User: The target is a DUF4440 domain-containing protein: MTHADDDVNEAIAGELALLDPAVRASRARFEPLLDSEFVEVGSSGRRYTYEDMVAWLPDHEGGSPDNSPDGGPRYEPSSIEGVVLAPGLVHLTYETDFDGRRARRSSLWRRRSEETGWRMYYHQGTPVPSGAE

The starting binder is a nanobody: QVQLVESGGGSVQAGGSLRLSCAASGVTSSIIELGWFRQAPGKQREFVAAIWTFSRPAYYADSVKGRFTITRDNAKNTMYLQMDSLKPEDTAVYYCNARVVTKNYRLDEYWGQGTQVTVSS

Predicted structure:
Amino acid sequence: MTHADDDVNEAIAGELALLDPAVRASRARFEPLLDSEFVEVGSSGRRYTYEDMVAWLPDHEGGSPDNSPDGGPRYEPSSIEGVVLAPGLVHLTYETDFDGRRARRSSLWRRRSEETGWRMYYHQGTPVPSGAE
Amino acid sequence: QVQLVESGGGSVQAGGSLRLSCAASGVTSSIIELGWFRQAPGKQREFVAAIWTFSRPAYYADSVKGRFTITRDNAKNTMYLQMDSLKPEDTAVYYCNARVVTKNYRLDEYWGQGTQVTVSS
């Protein structure tokens, strides 16, 4: 396995973690996955920063895991591809299906140091209209 | 399939220490995160601490930061939770948890049976 394959696999693992509802509900778990300069652009065009994400979600003692059987919709990712654009910089592209709503997504993962590891620097999802390829 | 076995629980007075262990077996190469959760009587299970299997630092719930330390021995597929300066509020059943990546890019979870920690005042 090459160093580039390892970098992409680690970024994918982080992306999948951030799609997990239990991680997203827990500040302690999602905060270390976000770069301090993180930005996301939502489907409405709104911009959300690192500070917006951290301030918005209340601290729930690291969040409770979902102890129930899966009862609600989950993001279903597919077609994940990754490219090392530069040392410490990975670009991921993929699609999600969330309760029938499709989106094509792009994320940049950045590794500032071995101590911090890979963190999401940028994310944007674009809704896919019904019937589109 | 991943199996997780916790050990090291017990009773201690406030201010004391305990060290929990979680031994993982089975298809351990697909594990991307090992962690600890706890559940006190009448409460929901809550996150305590976790460590990614790749080069990230460990992370903790605010309520345990500075008191608990999670470490991993990759050679033995074993994770440890050192719990110092224990308080009665830490009394709970502690569960080991593993997150595993599947072929279809989902995360599956595996849980241990739990180990009781009791902190008396």

Where does it sit?

Model: It covers a helical patch around target Ala13, Leu16, Arg29 and Leu33, reaching target Glu76, Ile80 and the loop around Glu115. Nanobody numbering here is sequential. All structures and binding changes come from a computational model that scores predicted interfaces, rather than from measurements.

User: What do the mutations R56Q and Y105E do?

Model: This candidate ranks lower, so the start remains the running best. Binder Arg56 lay against target Leu33 and Trp118, and Tyr105 against target Ile12, Leu16 and Ile80. No reliable pose emerges, but glutamate probably suits that greasy patch poorly.

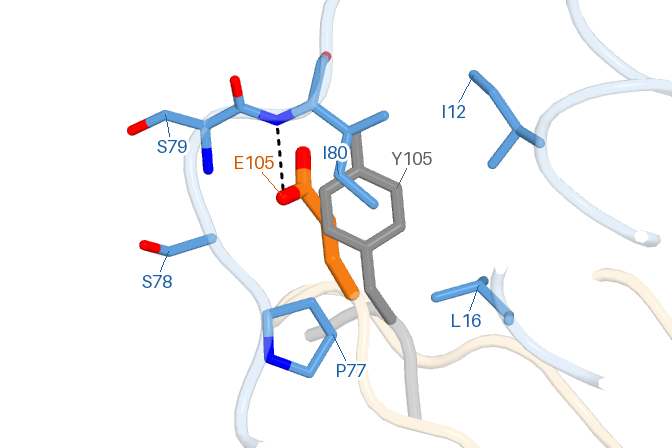
Y105E is shown with target Ile12, Leu16 and Ile80, with the old side chain gray, the new orange and the target's residues blue. Dashes in these pictures mark polar contacts in a single prediction; the description keeps to bonds found in a majority of the models.

User: And E109N?

Model: It scores above the start and becomes the running best. Glu109, in CDR3, had no stable partner; asparagine grazes target Asn67, while binder Trp111 gains contact with target Asp66. Shedding negative charge may help near this acidic stretch.

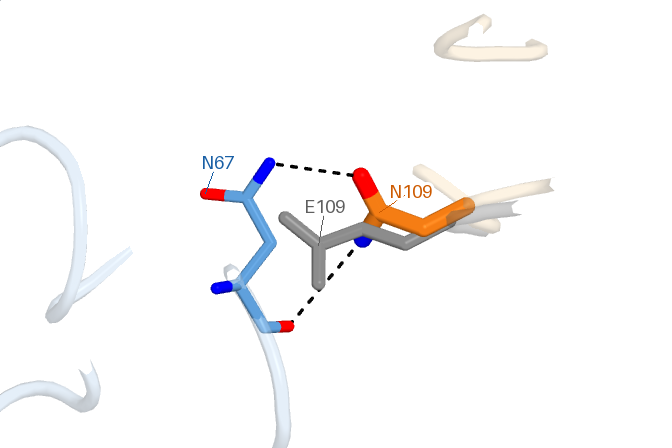
E109N is shown with target Asn67.

User: What about W52L with Y105R?

Model: Predicted binding is much weaker, and the pose is uncertain. Binder Trp52 rested on target Leu33, and Tyr105 on target Leu16 and Ile80. Losing either ring could cost hydrophobic packing.

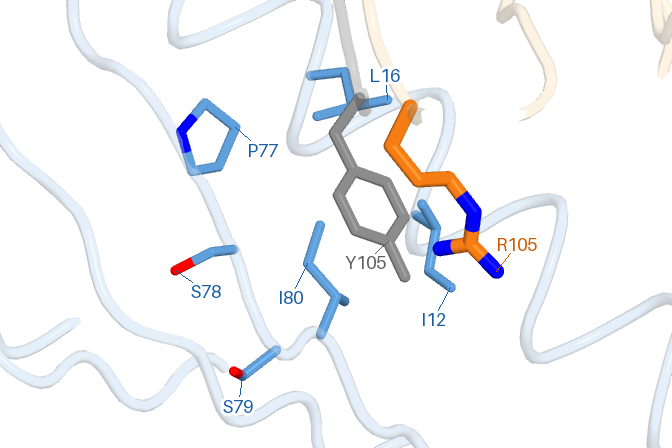
Y105R is overlaid on the earlier pose beside target Leu16 and Ile80.

User: L107E and N109T?

Model: They rank far lower, with no dependable placement. Binder Leu107 covered target Leu16 and Ala17, where burying a carboxylate would likely be costly. Replacing Asn109, which brushed target Asn67, may also contribute.

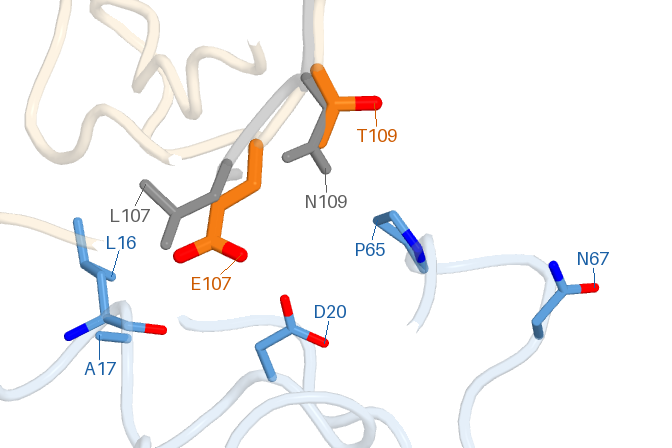
L107E and N109T appear with target Leu16, Ala17 and Asn67.

User: How do S55T and Y59D fare?

Model: They are predicted to diminish binding sharply. In CDR2, Ser55 only skimmed target Glu10, whereas Tyr59 lay across target Ala28, Arg29 and Pro32. The new pose is unresolved, but a short, charged aspartate seems a poor substitute for that ring.

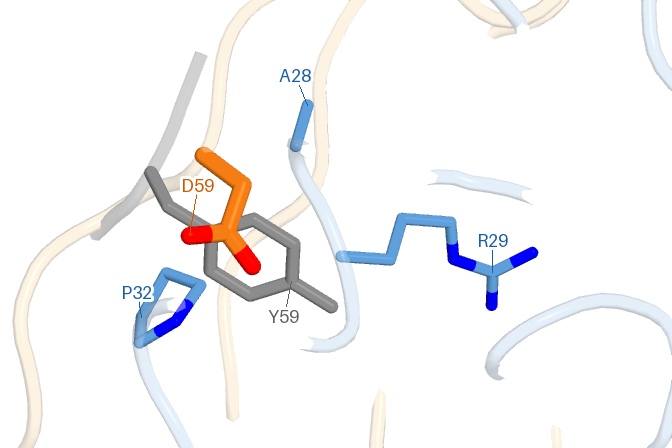
Y59D appears with target Ala28, Arg29 and Pro32.

User: A58G with V101P?

Model: This pair ranks higher and is carried forward. Binder position 58 has no lasting contact either way, and Pro101 meets target Leu16 as valine did. Binder Phe37, Asn97 and Arg99 gain contacts with target Asn67, while Tyr59 leaves target Ala28. Altered backbone flexibility may explain the shift.

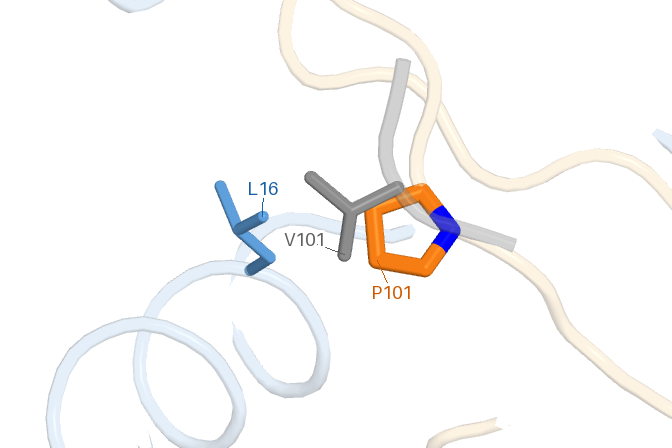
V101P is shown beside target Leu16.

User: R56G and N109E?

Model: The candidate scores below the running best. Binder Gly56 trades arginine's glancing loop contacts for a backbone hydrogen bond with target Thr116. However, Glu109 loses asparagine's hydrogen bonds to target Asn67, and binder Phe37, Asn97 and Arg99 lose that partner too, plausibly outweighing the gain.

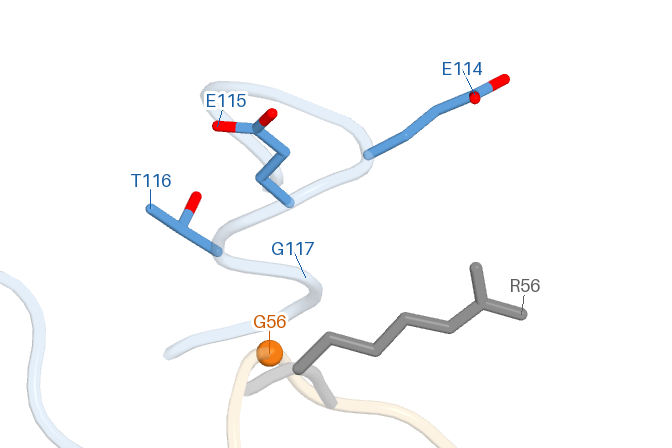
R56G appears with target Glu114 through Gly117.

User: What happens with I32L, F54R and Y59K?

Model: Predicted binding is far weaker, without a trustworthy pose. Binder Ile32 touched target Ala13, Phe54 nestled against target Glu10, Ala13, Gly14 and Leu33, and Tyr59 covered target Arg29 and Pro32. Swapping rings for positive charges probably spoils this packing, though the effects cannot be separated.

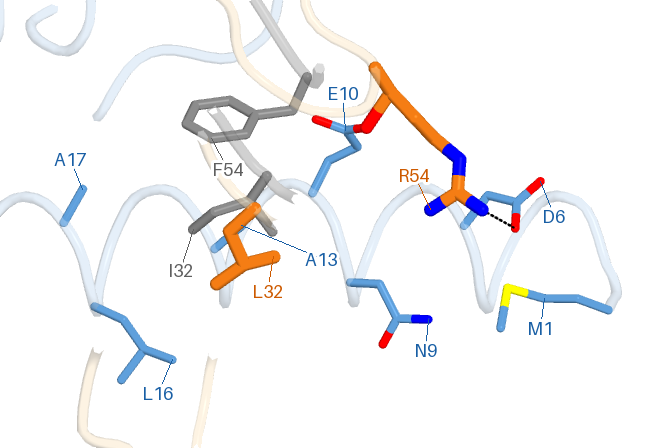
F54R and I32L are shown with target Glu10, Ala13 and Leu16.

User: S55T, P57R and Y59K?

Model: These rank much lower. Binder Thr55 loses serine's hydrogen bond to the target Thr116 backbone. Pro57 leaned on target Glu115, whereas Arg57 approaches target Arg119, suggesting repulsion. Lys59 lacks tyrosine's contact with target Pro32, and several contacts with target Asn67 disappear.

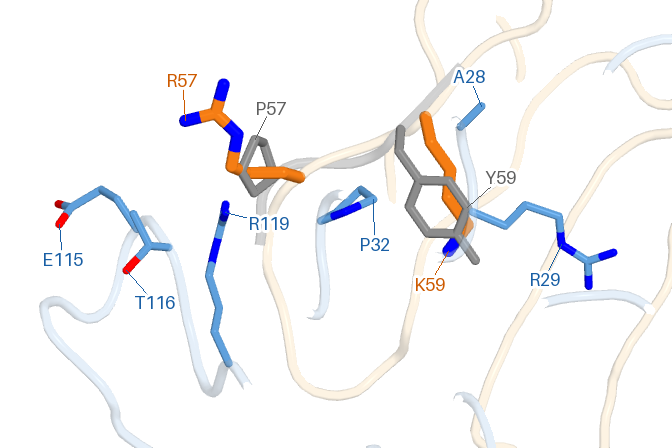
Y59K and P57R appear with target Arg29, Pro32, Glu115 and Arg119.

User: E33D with F54Y?

Model: The pair scores far below the running best. In CDR1, Glu33 formed a salt bridge with target Arg29, which the shorter aspartate scarcely reaches. Binder Tyr54 keeps only target Glu10 among phenylalanine's partners, perhaps because its hydroxyl does not fit.

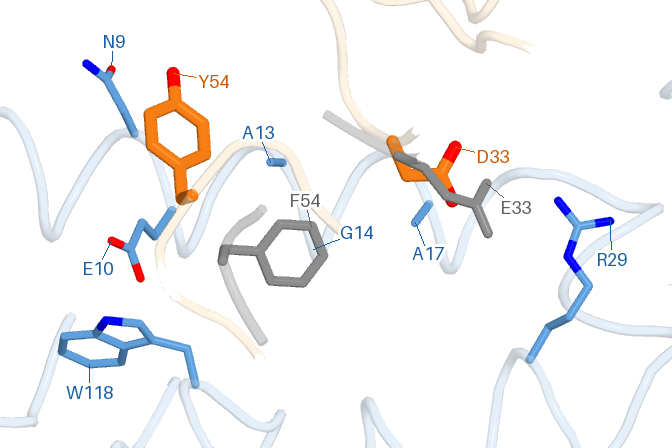
F54Y and E33D are shown with target Glu10, Ala13 and Arg29.

User: W52Y and T53S?

Model: They rank about level, so the running best stays. Binder Tyr52 retains target Ala17 and Leu33, loses Val23, and hydrogen-bonds to the target Arg29 backbone. Ser53 grazes target Glu10 and Ala13, where threonine had no regular contact. Gains and losses apparently cancel.

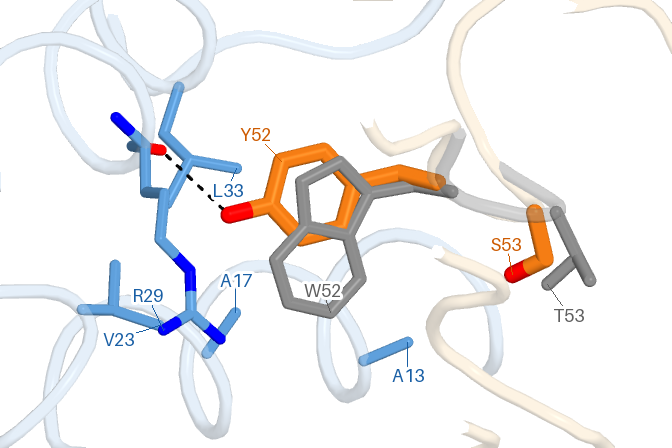
W52Y and T53S appear with target Ala17, Val23, Arg29 and Leu33.

User: How about P57E, R99L and D108Y?

Model: Together they are predicted to boost binding, and all are kept. Binder Glu57 goes beyond proline's packing, adding a backbone hydrogen bond with target Glu115 and a salt bridge with target Arg119. Leu99 gives up arginine's bonds to target Asp20 and Asn67, but removes a positive charge near target Arg29. Binder position 108 stays out of steady contact. Better charge matching is a plausible explanation.

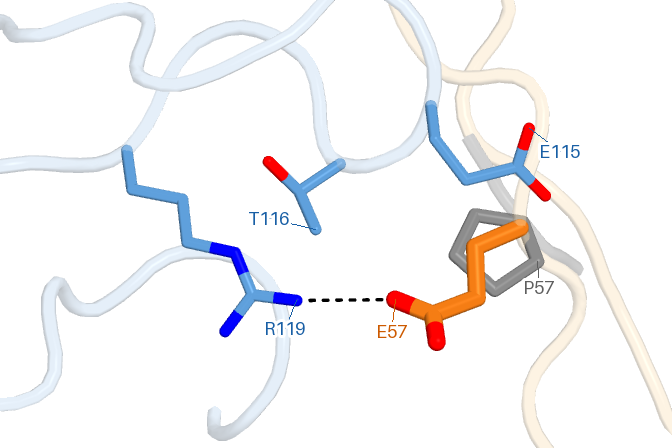
P57E is shown with target Glu115, Thr116 and Arg119.

User: S55D and N109I?

Model: This candidate ranks far lower and cannot be placed reliably. Both original side chains hydrogen-bonded to target backbone: binder Ser55 at Glu115 and Thr116, binder Asn109 at Pro65. The acidic loop may repel aspartate, and isoleucine's side chain cannot hydrogen-bond.

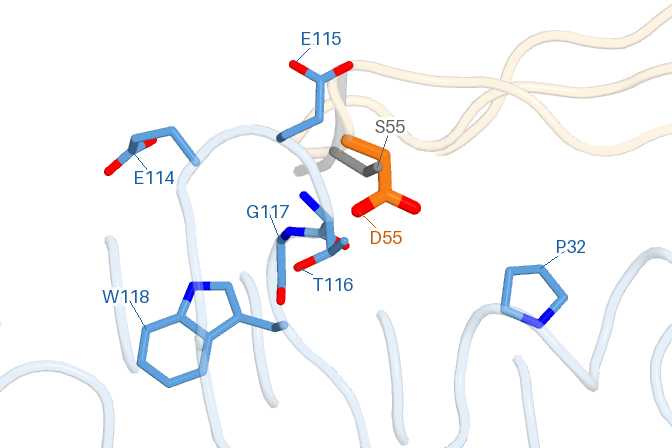
S55D is overlaid on the earlier pose beside target Glu114 through Trp118.

User: I32F alone?

Model: Predicted binding is much weaker. Phenylalanine still meets target Ala13, but binder Phe54 loses that contact, and Trp52 loses target Val23 and its hydrogen bond to target Arg29. The extra bulk seems to dislodge its neighbors.

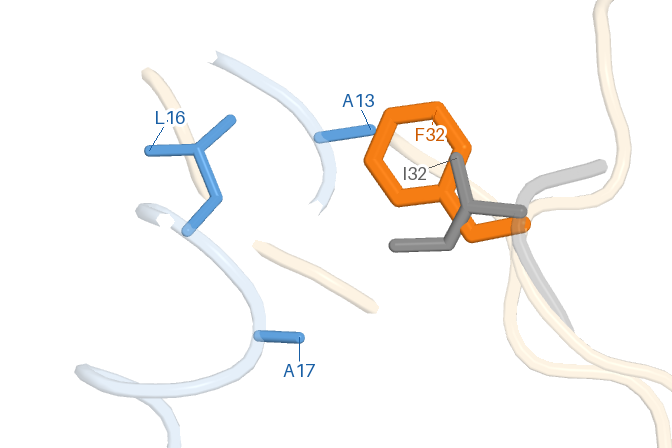
I32F appears with target Ala13, Leu16 and Ala17.

User: E33K with R106F?

Model: They score far below the running best, leaving the pose undetermined. Binder Glu33 paired with target Arg29, and Arg106 with target Glu76. Neither replacement can form the same salt bridge, and lysine could add repulsion.

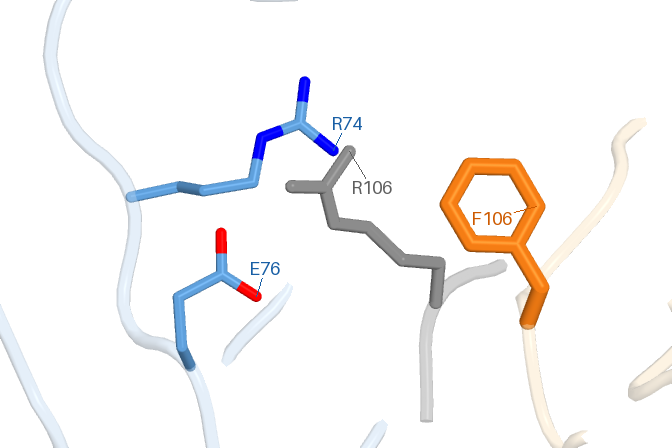
R106F is overlaid on the earlier pose beside target Arg74 and Glu76.

User: W52Y with Y59I?

Model: This candidate ranks higher and becomes the running best. Binder Tyr52 packs less broadly than tryptophan but keeps target Leu33 and the hydrogen bond to the target Arg29 backbone. Ile59 holds target Arg29 and Pro32 while releasing Ala28. These contacts do not explain the gain, and neither mutation is isolated.

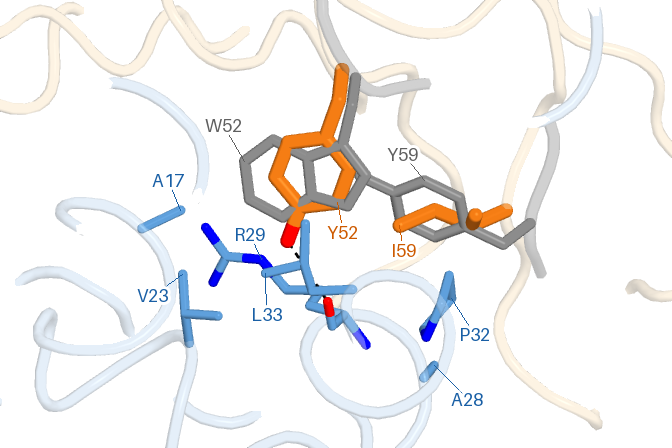
W52Y and Y59I are shown with target Arg29, Pro32 and Leu33.

User: And R106K?

Model: Predicted binding is about unchanged, so arginine stays. Binder Arg106 bridges to target Glu76 but sits near target Arg74, while lysine only brushes both. Attraction and repulsion may fade together.

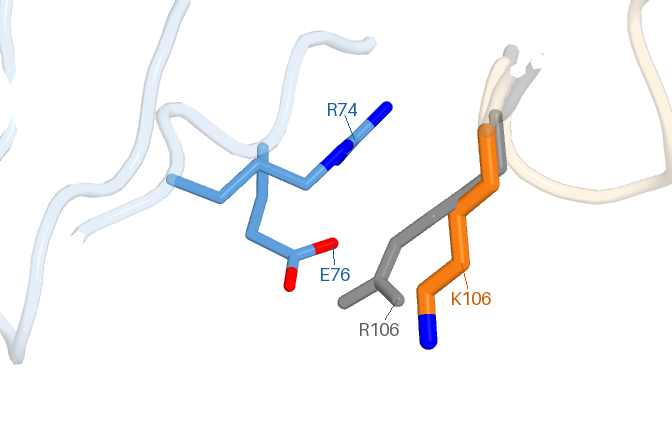
R106K appears with target Arg74 and Glu76.

User: Which design comes out best overall?

Model: The one carrying W52Y, P57E, A58G, Y59I, R99L, V101P, D108Y and E109N ranks far higher than the start, with a confidently predicted interface.

Its sequence is: QVQLVESGGGSVQAGGSLRLSCAASGVTSSIIELGWFRQAPGKQREFVAAIYTFSREGIYADSVKGRFTITRDNAKNTMYLQMDSLKPEDTAVYYCNALVPTKNYRLYNYWGQGTQVTVSS

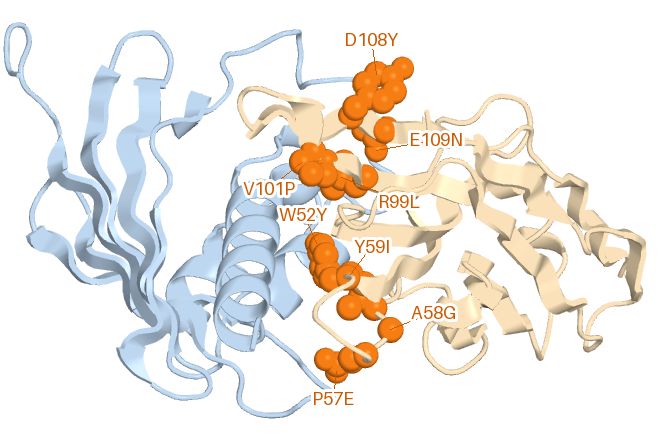
The final complex has the target pale blue, the binder pale orange and the mutated side chains as orange spheres.

User: What does this target want from a binder?

Model: The predictions favor hydrophobic cover for its helices: binder Ile32 and Phe54 on target Ala13, an aromatic at 52 on target Leu33, Tyr105 and Leu107 on target Leu16, and Phe47 plus isoleucine or tyrosine at 59 around target Arg29.

Around that core, they favor binder glutamates at 33 and 57 facing target Arg29 and Arg119, a basic residue at 106 near target Glu76, serine at 55 for backbone hydrogen bonds, and neutral asparagine at 109.

They disfavor a bulky ring at binder position 32. With less certainty, since the mutations come in groups, they also disfavor charges at 54, 59, 105 and 107, tyrosine at 54, a shorter acid at 33, and positive charges facing target Arg29 or Arg119.